# Substitutions in a minibinder against a Moorena DUF4351 domain-containing protein

The starting design was a 68-residue minibinder that lay with its first and third helices against a mostly helical site on the target, a DUF4351 domain-containing protein from Moorena.

Target sequence: MPYVTSIERLARKEGIEEGILQNSRETLLEVLQVRFEDLPRELVDKINQIESVSVLKTLHRQGITIASLKEFQGWLDQLLSVEENRKLH

Starting design: MEEEEESSEDREELFRVAREIIERAEESGDPEEGLREIRRFGEERGLEGNRRFRAFLNMFEILFFEDQ

The two are predicted to dock like this:
């Protein structure tokens, strides 16, 4: 019983988290497309690699406030560079 | 060079209104009023079925309501 319940809860939690991530990625891309029209494939790929909901939330704020797509890309690259430094290699 | 629905002026207004509503919701701590404001904007402009408007509406929910 505890084994099955714990495994089931973990799988359900992971499914919910994946759905939240995907929804956040898609919404950010749509908002950016409203502002900037066609997005570079490289940008789309970078956003789809983000696995942190809080990072995506920050990017939603930047997507509304930043003046240009070029500045958004620069900021995104900075943010991803900090994220990679936190992941030890 | 395609669609009359996608005027750049309409996109800029949508973005500007959404940004203002989001900023007010953060300052006031009342995101439910902000949600009503963005929905009212969509209703007044006939944008309830517009996918760009729905993207901003969804973004508002992500920023203020989907912390769980």
């Amino acid at each position: 019983m505890p084994y099955v319940t714990s495994i089931e809860r973990l799988a359900r939690k992971e499914g919910i988290e994946e759905g939240i991530l995907q929804n956040s990625r898609e919404t950010l891309l749509e908002v950016l497309q409203v502002r900037f029209e066609d997005l570079p494939r490289e940008l789309v790929d970078k956003i789809n690699q983000i696995e942190s909901v809080s990072v995506l939330k920050t990017l939603h704020r930047q997507g509304i406030t930043i003046a240009s797509l070029k500045e958004f890309q620069g900021w995104l690259d900075q943010l991803l560079s900090v994220e990679e430094n936190r992941k030890l290699h | 060079m395609e669609e009359e629905e996608e005027s750049s002026e309409d996109r800029e207004e949508l973005f500007r209104v959404a940004r203002e509503i989001i900023e007010r919701a953060e300052e006031s701590g009342d995101p439910e009023e902000g949600l009503r404001e963005i929905r009212r904007f969509g209703e007044e402009r006939g944008l309830e079925g517009n996918r760009r408007f729905r993207a901003f509406l969804n973004m508002f929910e992500i920023l203020f309501f989907e912390d769980q």

On binder helix 1, F15, R19 and I22 gathered around target I64, while R11 and E26 formed salt bridges with target E37 and R61, respectively. Helix 3 ran from target V34, met by binder R52 and F56, to target H60, met by binder M59, I62 and L63.

All structures and changes in binding were computed by a prediction model, not measured. Each trial began from the best design so far, and its substitutions were carried forward only where stated.

## Trial 1: E26I, N58H, L63Q

With E26I, N58H and L63Q, the binder was expected to bind far less tightly. No reliable pose emerged. The substitutions removed the salt bridge to target R61, altered the residue against target T27 and put a polar amide where leucine had met target H60 and R61. Any of these could have contributed.

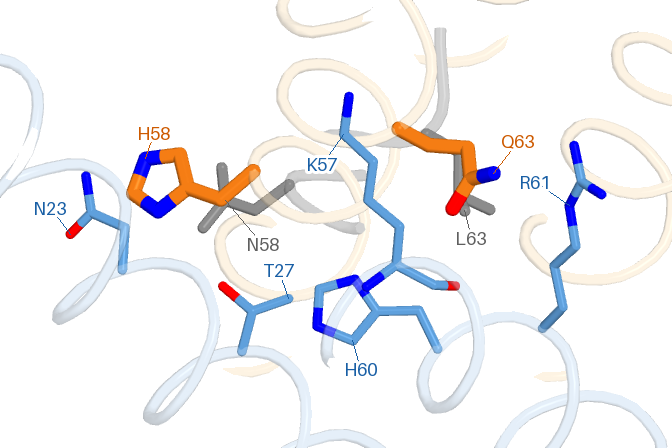
Binder L63Q and N58H near target T27, H60 and R61, with old side chains gray, new ones orange and target residues blue. In every panel, a dashed line is a polar contact in that particular model; the description keeps to bonds found in a majority of the models.

## Trial 2: R19H, M59Y, L63S

The binder carrying R19H, M59Y and L63S fell far short of the starting design in predicted binding. It could not be placed with confidence. Tyrosine may have been too bulky for the space M59 occupied among target V31, H60 and I64, and serine too small and polar to replace L63.

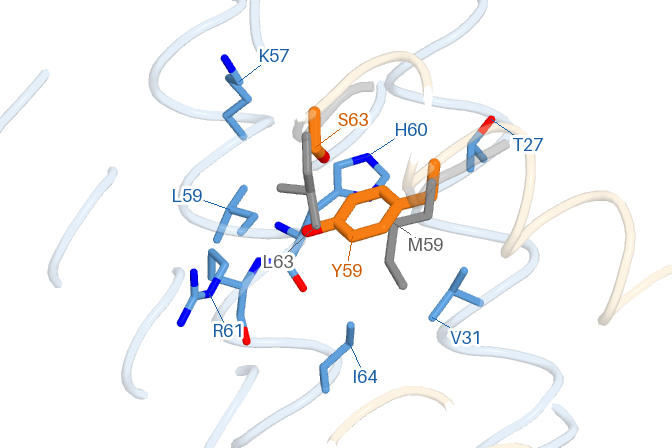
Binder M59Y and L63S, laid onto the earlier design's pose, near target V31, H60, R61 and I64.

## Trial 3: R19K, L63I, E66L

For the binder carrying R19K, L63I and E66L, predicted association was favored over the starting design. K19 kept the contact with target I64, and I63 stayed against target H60 and R61, adding a backbone hydrogen bond to the latter. E66 had lacked a lasting contact, whereas L66 reached target I20 and V53 and made a backbone hydrogen bond to target K57. Covering this nonpolar patch plausibly helped, although it was not tested alone. All three substitutions were carried forward.

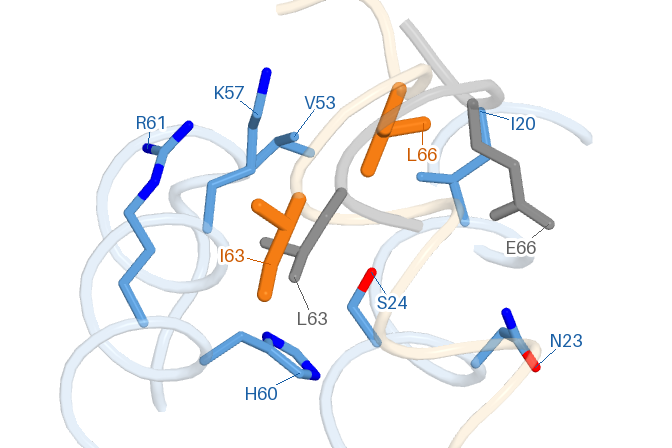
Binder L63I and E66L near target I20, V53, K57, H60 and R61.

## Trial 4: F56T, I63R, L66W

For the F56T, I63R, L66W variant, computed binding strength shrank sharply. Its placement was uncertain. Threonine offered less surface than F56 had laid against target V31, V34 and I64, arginine brought positive charge beside target R61, and tryptophan may have crowded the leucine's site.

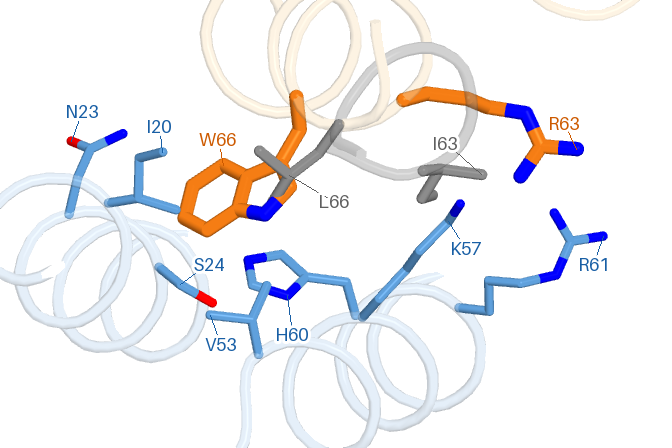
Binder L66W and I63R near target I20, V53, H60 and R61.

## Trial 5: K19L, N58S, I63Y

With K19L, N58S and I63Y, much looser binding was predicted. The model found no dependable arrangement. N58 had hydrogen-bonded to target N23 and T27, which the shorter serine might not reach, and tyrosine may have fitted poorly against target H60 and R61.

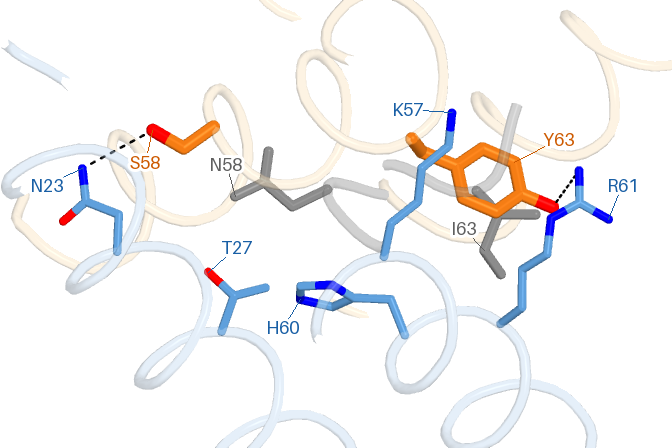
Binder I63Y and N58S near target N23, T27, H60 and R61.

## Trial 6: A55Q, M59F, L66Y

The binder carrying A55Q, M59F and L66Y greatly underperformed the best design so far in modelled binding. Its pose was unresolved. Larger or stiffer side chains now stood where the binder had met target E30, V31 and V53, suggesting crowding.

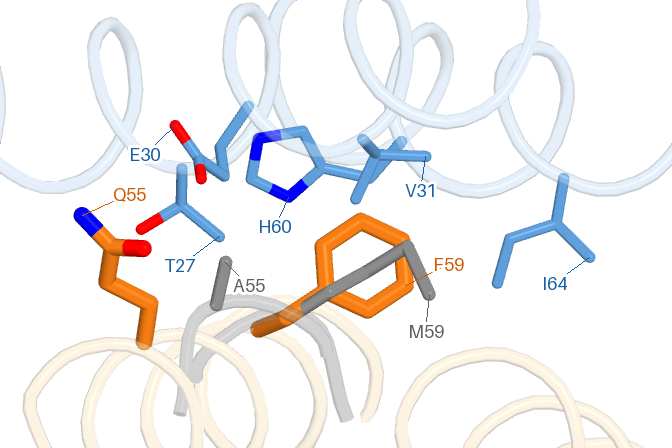
Binder M59F and A55Q near target E30, V31, H60 and I64.

## Trial 7: S8K, M59A, F65Y

With S8K, M59A and F65Y, predicted association was favored over the best design so far. Positions 8 and 65 made no sustained target contact before or after. Of methionine's partners, target V31, H60 and I64, alanine retained I64. Binder K19 moved from target I64 to T65, binder R51 gained target V34, and binder F56 lost target V31. A smaller residue may have let the helices settle differently, though its effect was not isolated. All three substitutions were kept.

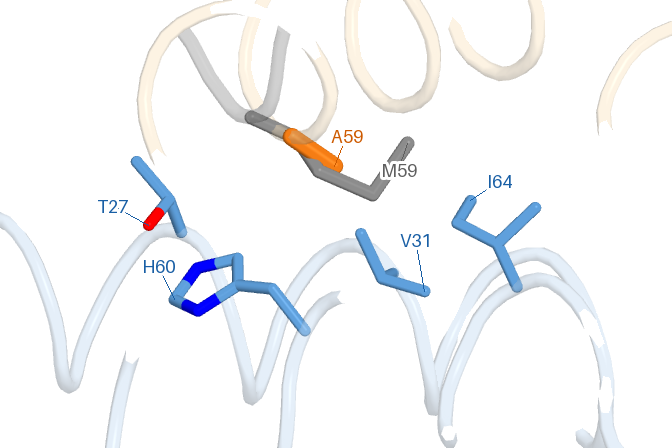
Binder M59A near target V31, H60 and I64.

## Trial 8: E4Y, R11Y, F15Y

For the E4Y, R11Y, F15Y variant, predicted binding strength dropped steeply. Y4 gained a hydrogen bond to target E37, Y11 met target V34 and R35, and Y15 kept phenylalanine's partners. These contacts apparently did not offset the loss of the R11 salt bridge to target E37 and of binder L66's hold on target K57.

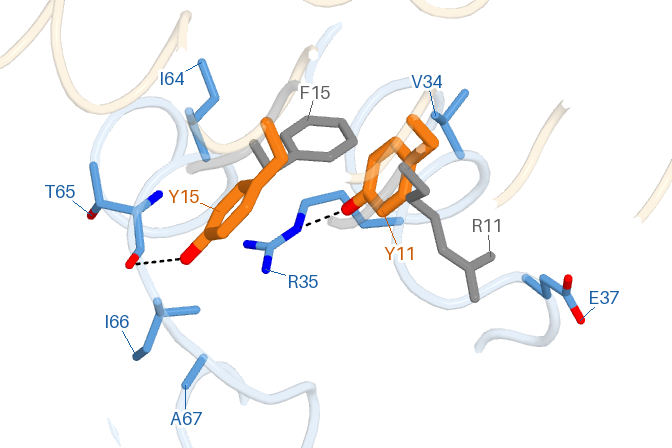
Binder F15Y and R11Y near target V34, R35, E37 and I64.

## Trial 9: E4Q, F15Y, I63F

With E4Q, F15Y and I63F, the binder was expected to bind less tightly. Q4 stayed clear of the target, and Y15 added target T65 to its contacts. F63 remained beside target R61 but exchanged target H60 for K57, suggesting that a ring fitted differently from isoleucine.

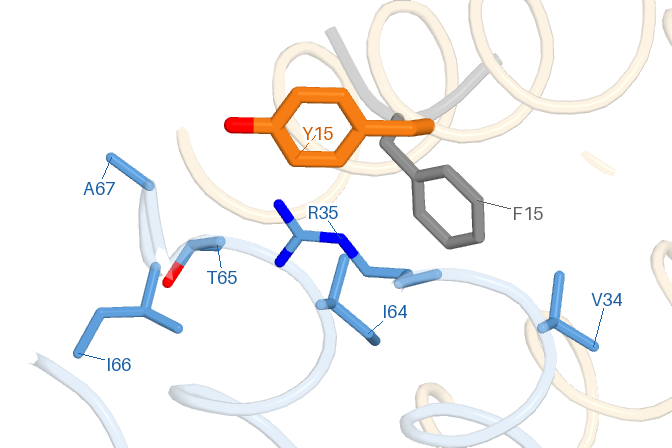
Binder F15Y near target R35, I64 and T65.

## Trial 10: E4R, I62A, D67W

The binder carrying E4R, I62A and D67W trailed the best design so far by a wide margin in predicted binding. R4 made no stable contact. A62 retained target H60 but lost target K57, while W67 spread across target S24, V53, K57 and H60. Binder L66 also lost its hydrogen bond to target K57, so the tryptophan may have disturbed the loop.

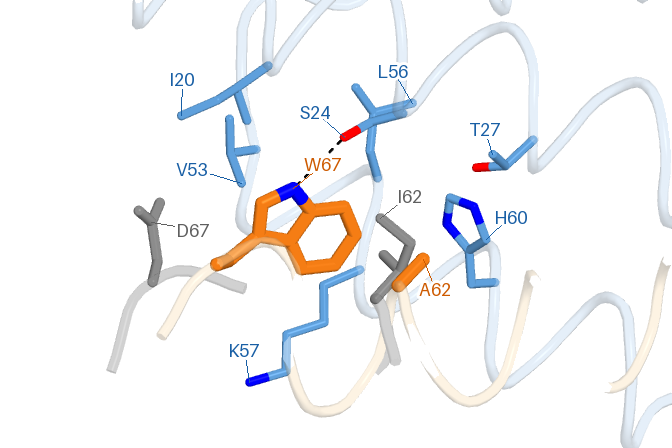
Binder D67W and I62A near target S24, V53, K57 and H60.

## Trial 11: F15A, R51K, A55Y

For the binder carrying F15A, R51K and A55Y, computed association was strongly disfavored. A15 lost target I64, and K51 lost both arginine's salt bridge to target E30 and its contact with target V34. Y55 met target T27 and E30 instead of V31. The binder shifted, perhaps to accommodate that ring.

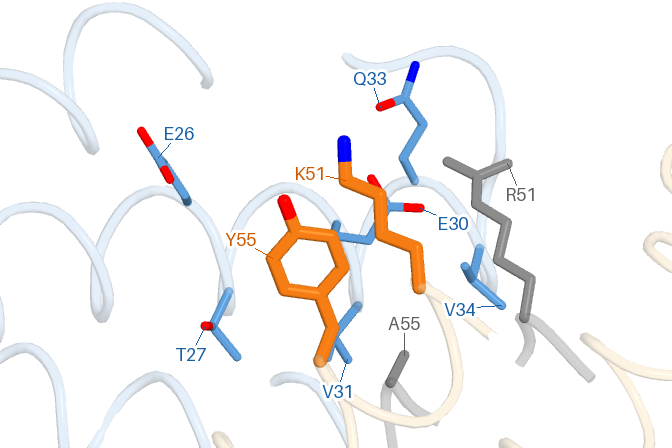
Binder A55Y and R51K near target T27, E30, V31 and V34.

## Trial 12: A18T, A59N, D67T

For the A18T, A59N, D67T variant, predicted binding strength persisted at about the same level. T18 touched target I64 more fully, and T67 only grazed target V53, as aspartate had. N59 left target I64 for V31 and hydrogen-bonded to target H60. Losses at binder R51 and R52 may have balanced these gains. The substitutions were not retained.

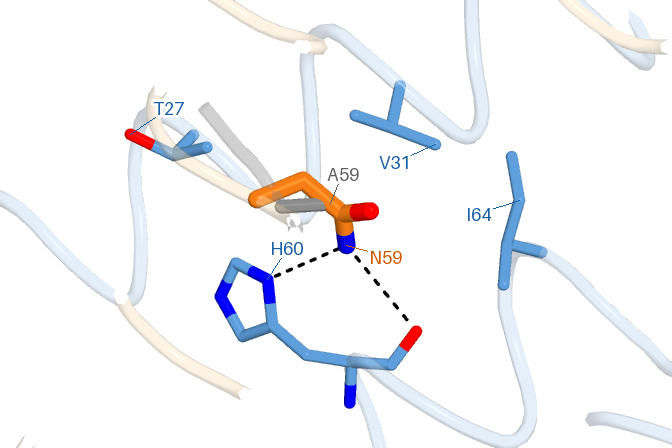
Binder A59N near target V31, H60 and I64.

## Trial 13: R11T, A55L, F56S

With R11T, A55L and F56S, the binder was expected to bind much less tightly. T11 lost the salt bridge to target E37, and S56 gave up phenylalanine's slight contact with target I64. L55 added target T27 and E30, but its bulk may have eased binder R51 and R52 away from target V34.

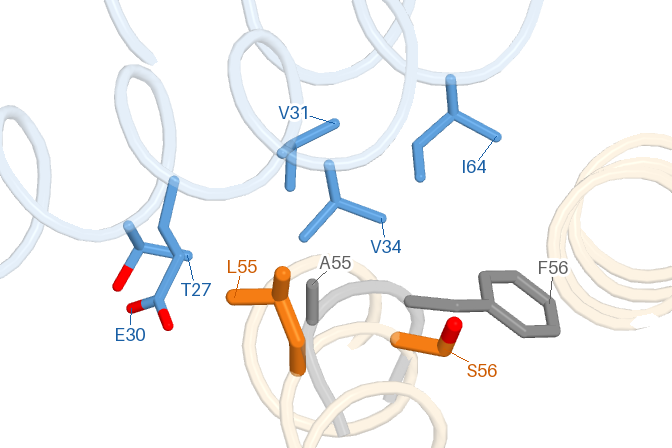
Binder A55L and F56S near target T27, E30, V31 and I64.

## Trial 14: E23K, E26D, A59G

The binder carrying E23K, E26D and A59G was far inferior to the best design so far in predicted binding. No trustworthy pose was obtained. Near target R61, one binder charge was reversed and an acidic side chain shortened. Glycine removed the methyl group facing target I64 and may have loosened helix 3.

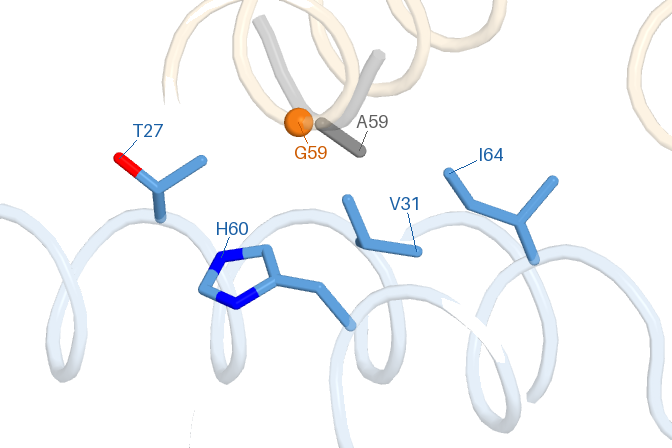
Binder A59G near target V31, H60 and I64.

## Trial 15: E26N, A59G, D67T

With E26N, A59G and D67T, modelled association was heavily disfavored. The pose was again uncertain. Since D67T had been tolerated in trial 12, the glycine or the loss of the charge paired with target R61 was the likelier cause.

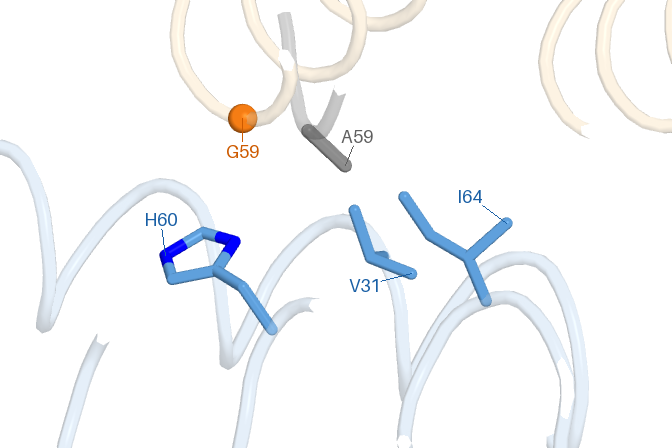
Binder A59G beside target V31, H60 and I64.

## Trial 16: E26Q, A55R, F56Y

For the E26Q, A55R, F56Y variant, computed binding strength fell greatly. Binder Q26 only brushed target R61, and Y56 met target V31. R55 formed a salt bridge with the target's own E26, but the pose moved and binder R51 lost target E30 and V34. A large residue at 55 again seemed hard to accommodate.

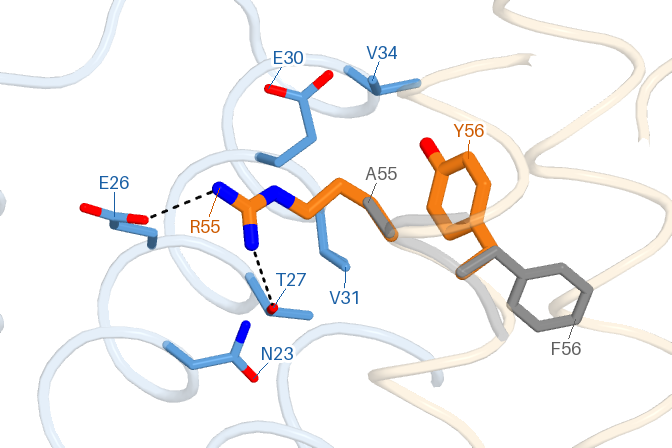
Binder A55R and F56Y near target E26, T27, E30 and V31, with the old binder laid onto the new pose.

## Trial 17: E26A, I62M, L66F

With E26A, I62M and L66F, far weaker binding was expected. A26 lost the salt bridge and nearly all contact with target R61, which may have been costly. M62 added target S24, while F66 kept target I20, V53 and the backbone hydrogen bond but lay less closely against target K57. These modest changes did not fully explain the decline.

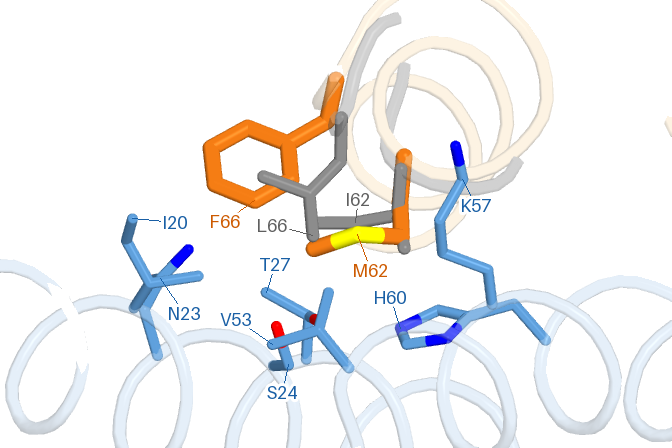
Binder L66F and I62M near target I20, S24, V53, K57 and H60.

## Trial 18: E26F, R52A, D67P

The binder carrying E26F, R52A and D67P outperformed the best design so far in predicted binding. F26 gave up the salt bridge but stayed against target R61, where an aromatic ring could suit the arginine's flat, charged group. A52 lost the hydrogen bond to the backbone of target V34, and binder R11 formed one instead. Binder F15 gained target V34, and binder I62 gained target T27. P67 only skimmed target V53 but may have stiffened the loop. The individual effects could not be separated, and all three substitutions were carried forward.

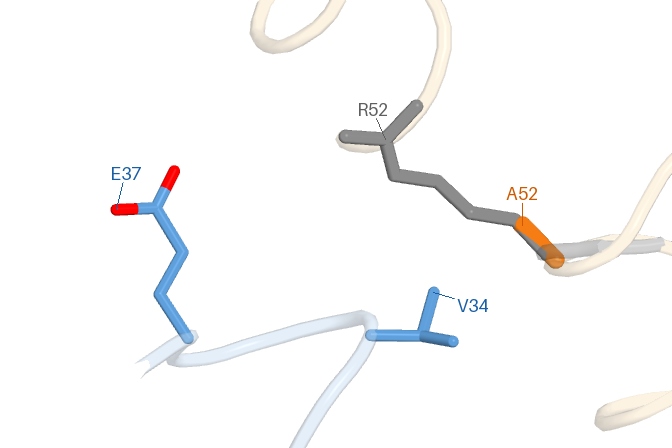
Binder R52A near target V34 and E37.

## Trial 19: R11K, A18T, R51K

For the binder carrying R11K, A18T and R51K, predicted association was disfavored relative to the best design so far. T18 made no lasting contact. K11 still touched target V34 but lost the hydrogen bond and the salt bridge to target E37, while K51 lost target E30 and V34. Lysine preserved charge but apparently lacked arginine's reach and hydrogen-bonding geometry.

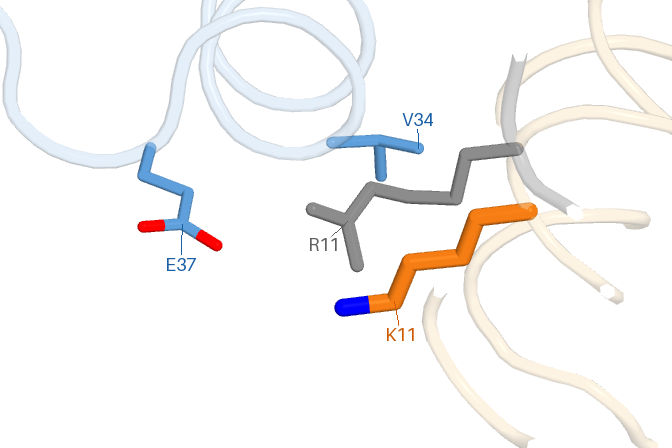
Binder R11K near target V34 and E37.

## The final design

The best design overall came from trial 18 and carried S8K, R19K, E26F, R52A, M59A, L63I, F65Y, E66L and D67P. It was predicted to bind far better than the starting design, with a confidently modelled interface.

Final design: MEEEEESKEDREELFRVAKEIIERAFESGDPEEGLREIRRFGEERGLEGNRAFRAFLNAFEIIFYLPQ

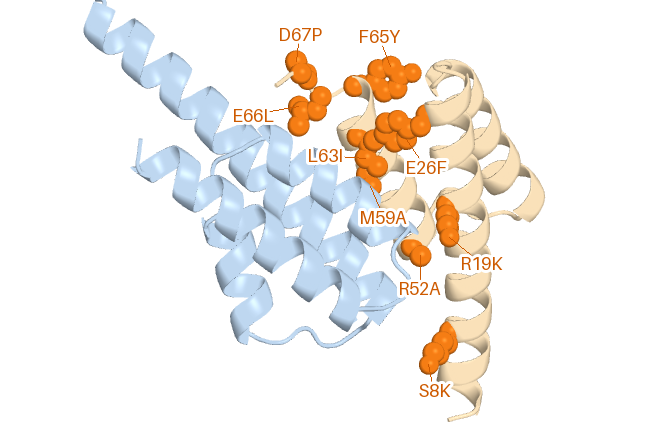
The final complex, with the target pale blue, the binder pale orange and side chains that differ from the start as orange spheres.

## What the predictions favored

Because substitutions were made in groups, these preferences remain inferences. At one end of the site, the predictions favored arginines at binder positions 11 and 51, paired with target E37 and E30 and flanking target V34. Around target I64, they favored nonpolar side chains: binder F15, I22 and F56.

Along helix 3, they favored alanine at 55 and 59. Every larger residue tried at 55 accompanied a steep predicted loss. Position 59 accommodated methionine and asparagine, but variants with rings or glycine there fared poorly.

At the other end, the predictions favored branched aliphatic residues: binder I62 and I63 around target H60, and binder L66 over target I20 and V53. Aromatic replacements at 63 or 66, and polar ones at 63, appeared only in variants predicted to be weaker. Facing target R61, binder position 26 did best with phenylalanine and also worked with glutamate, whereas variants with isoleucine, aspartate, asparagine, glutamine or alanine were all disfavored.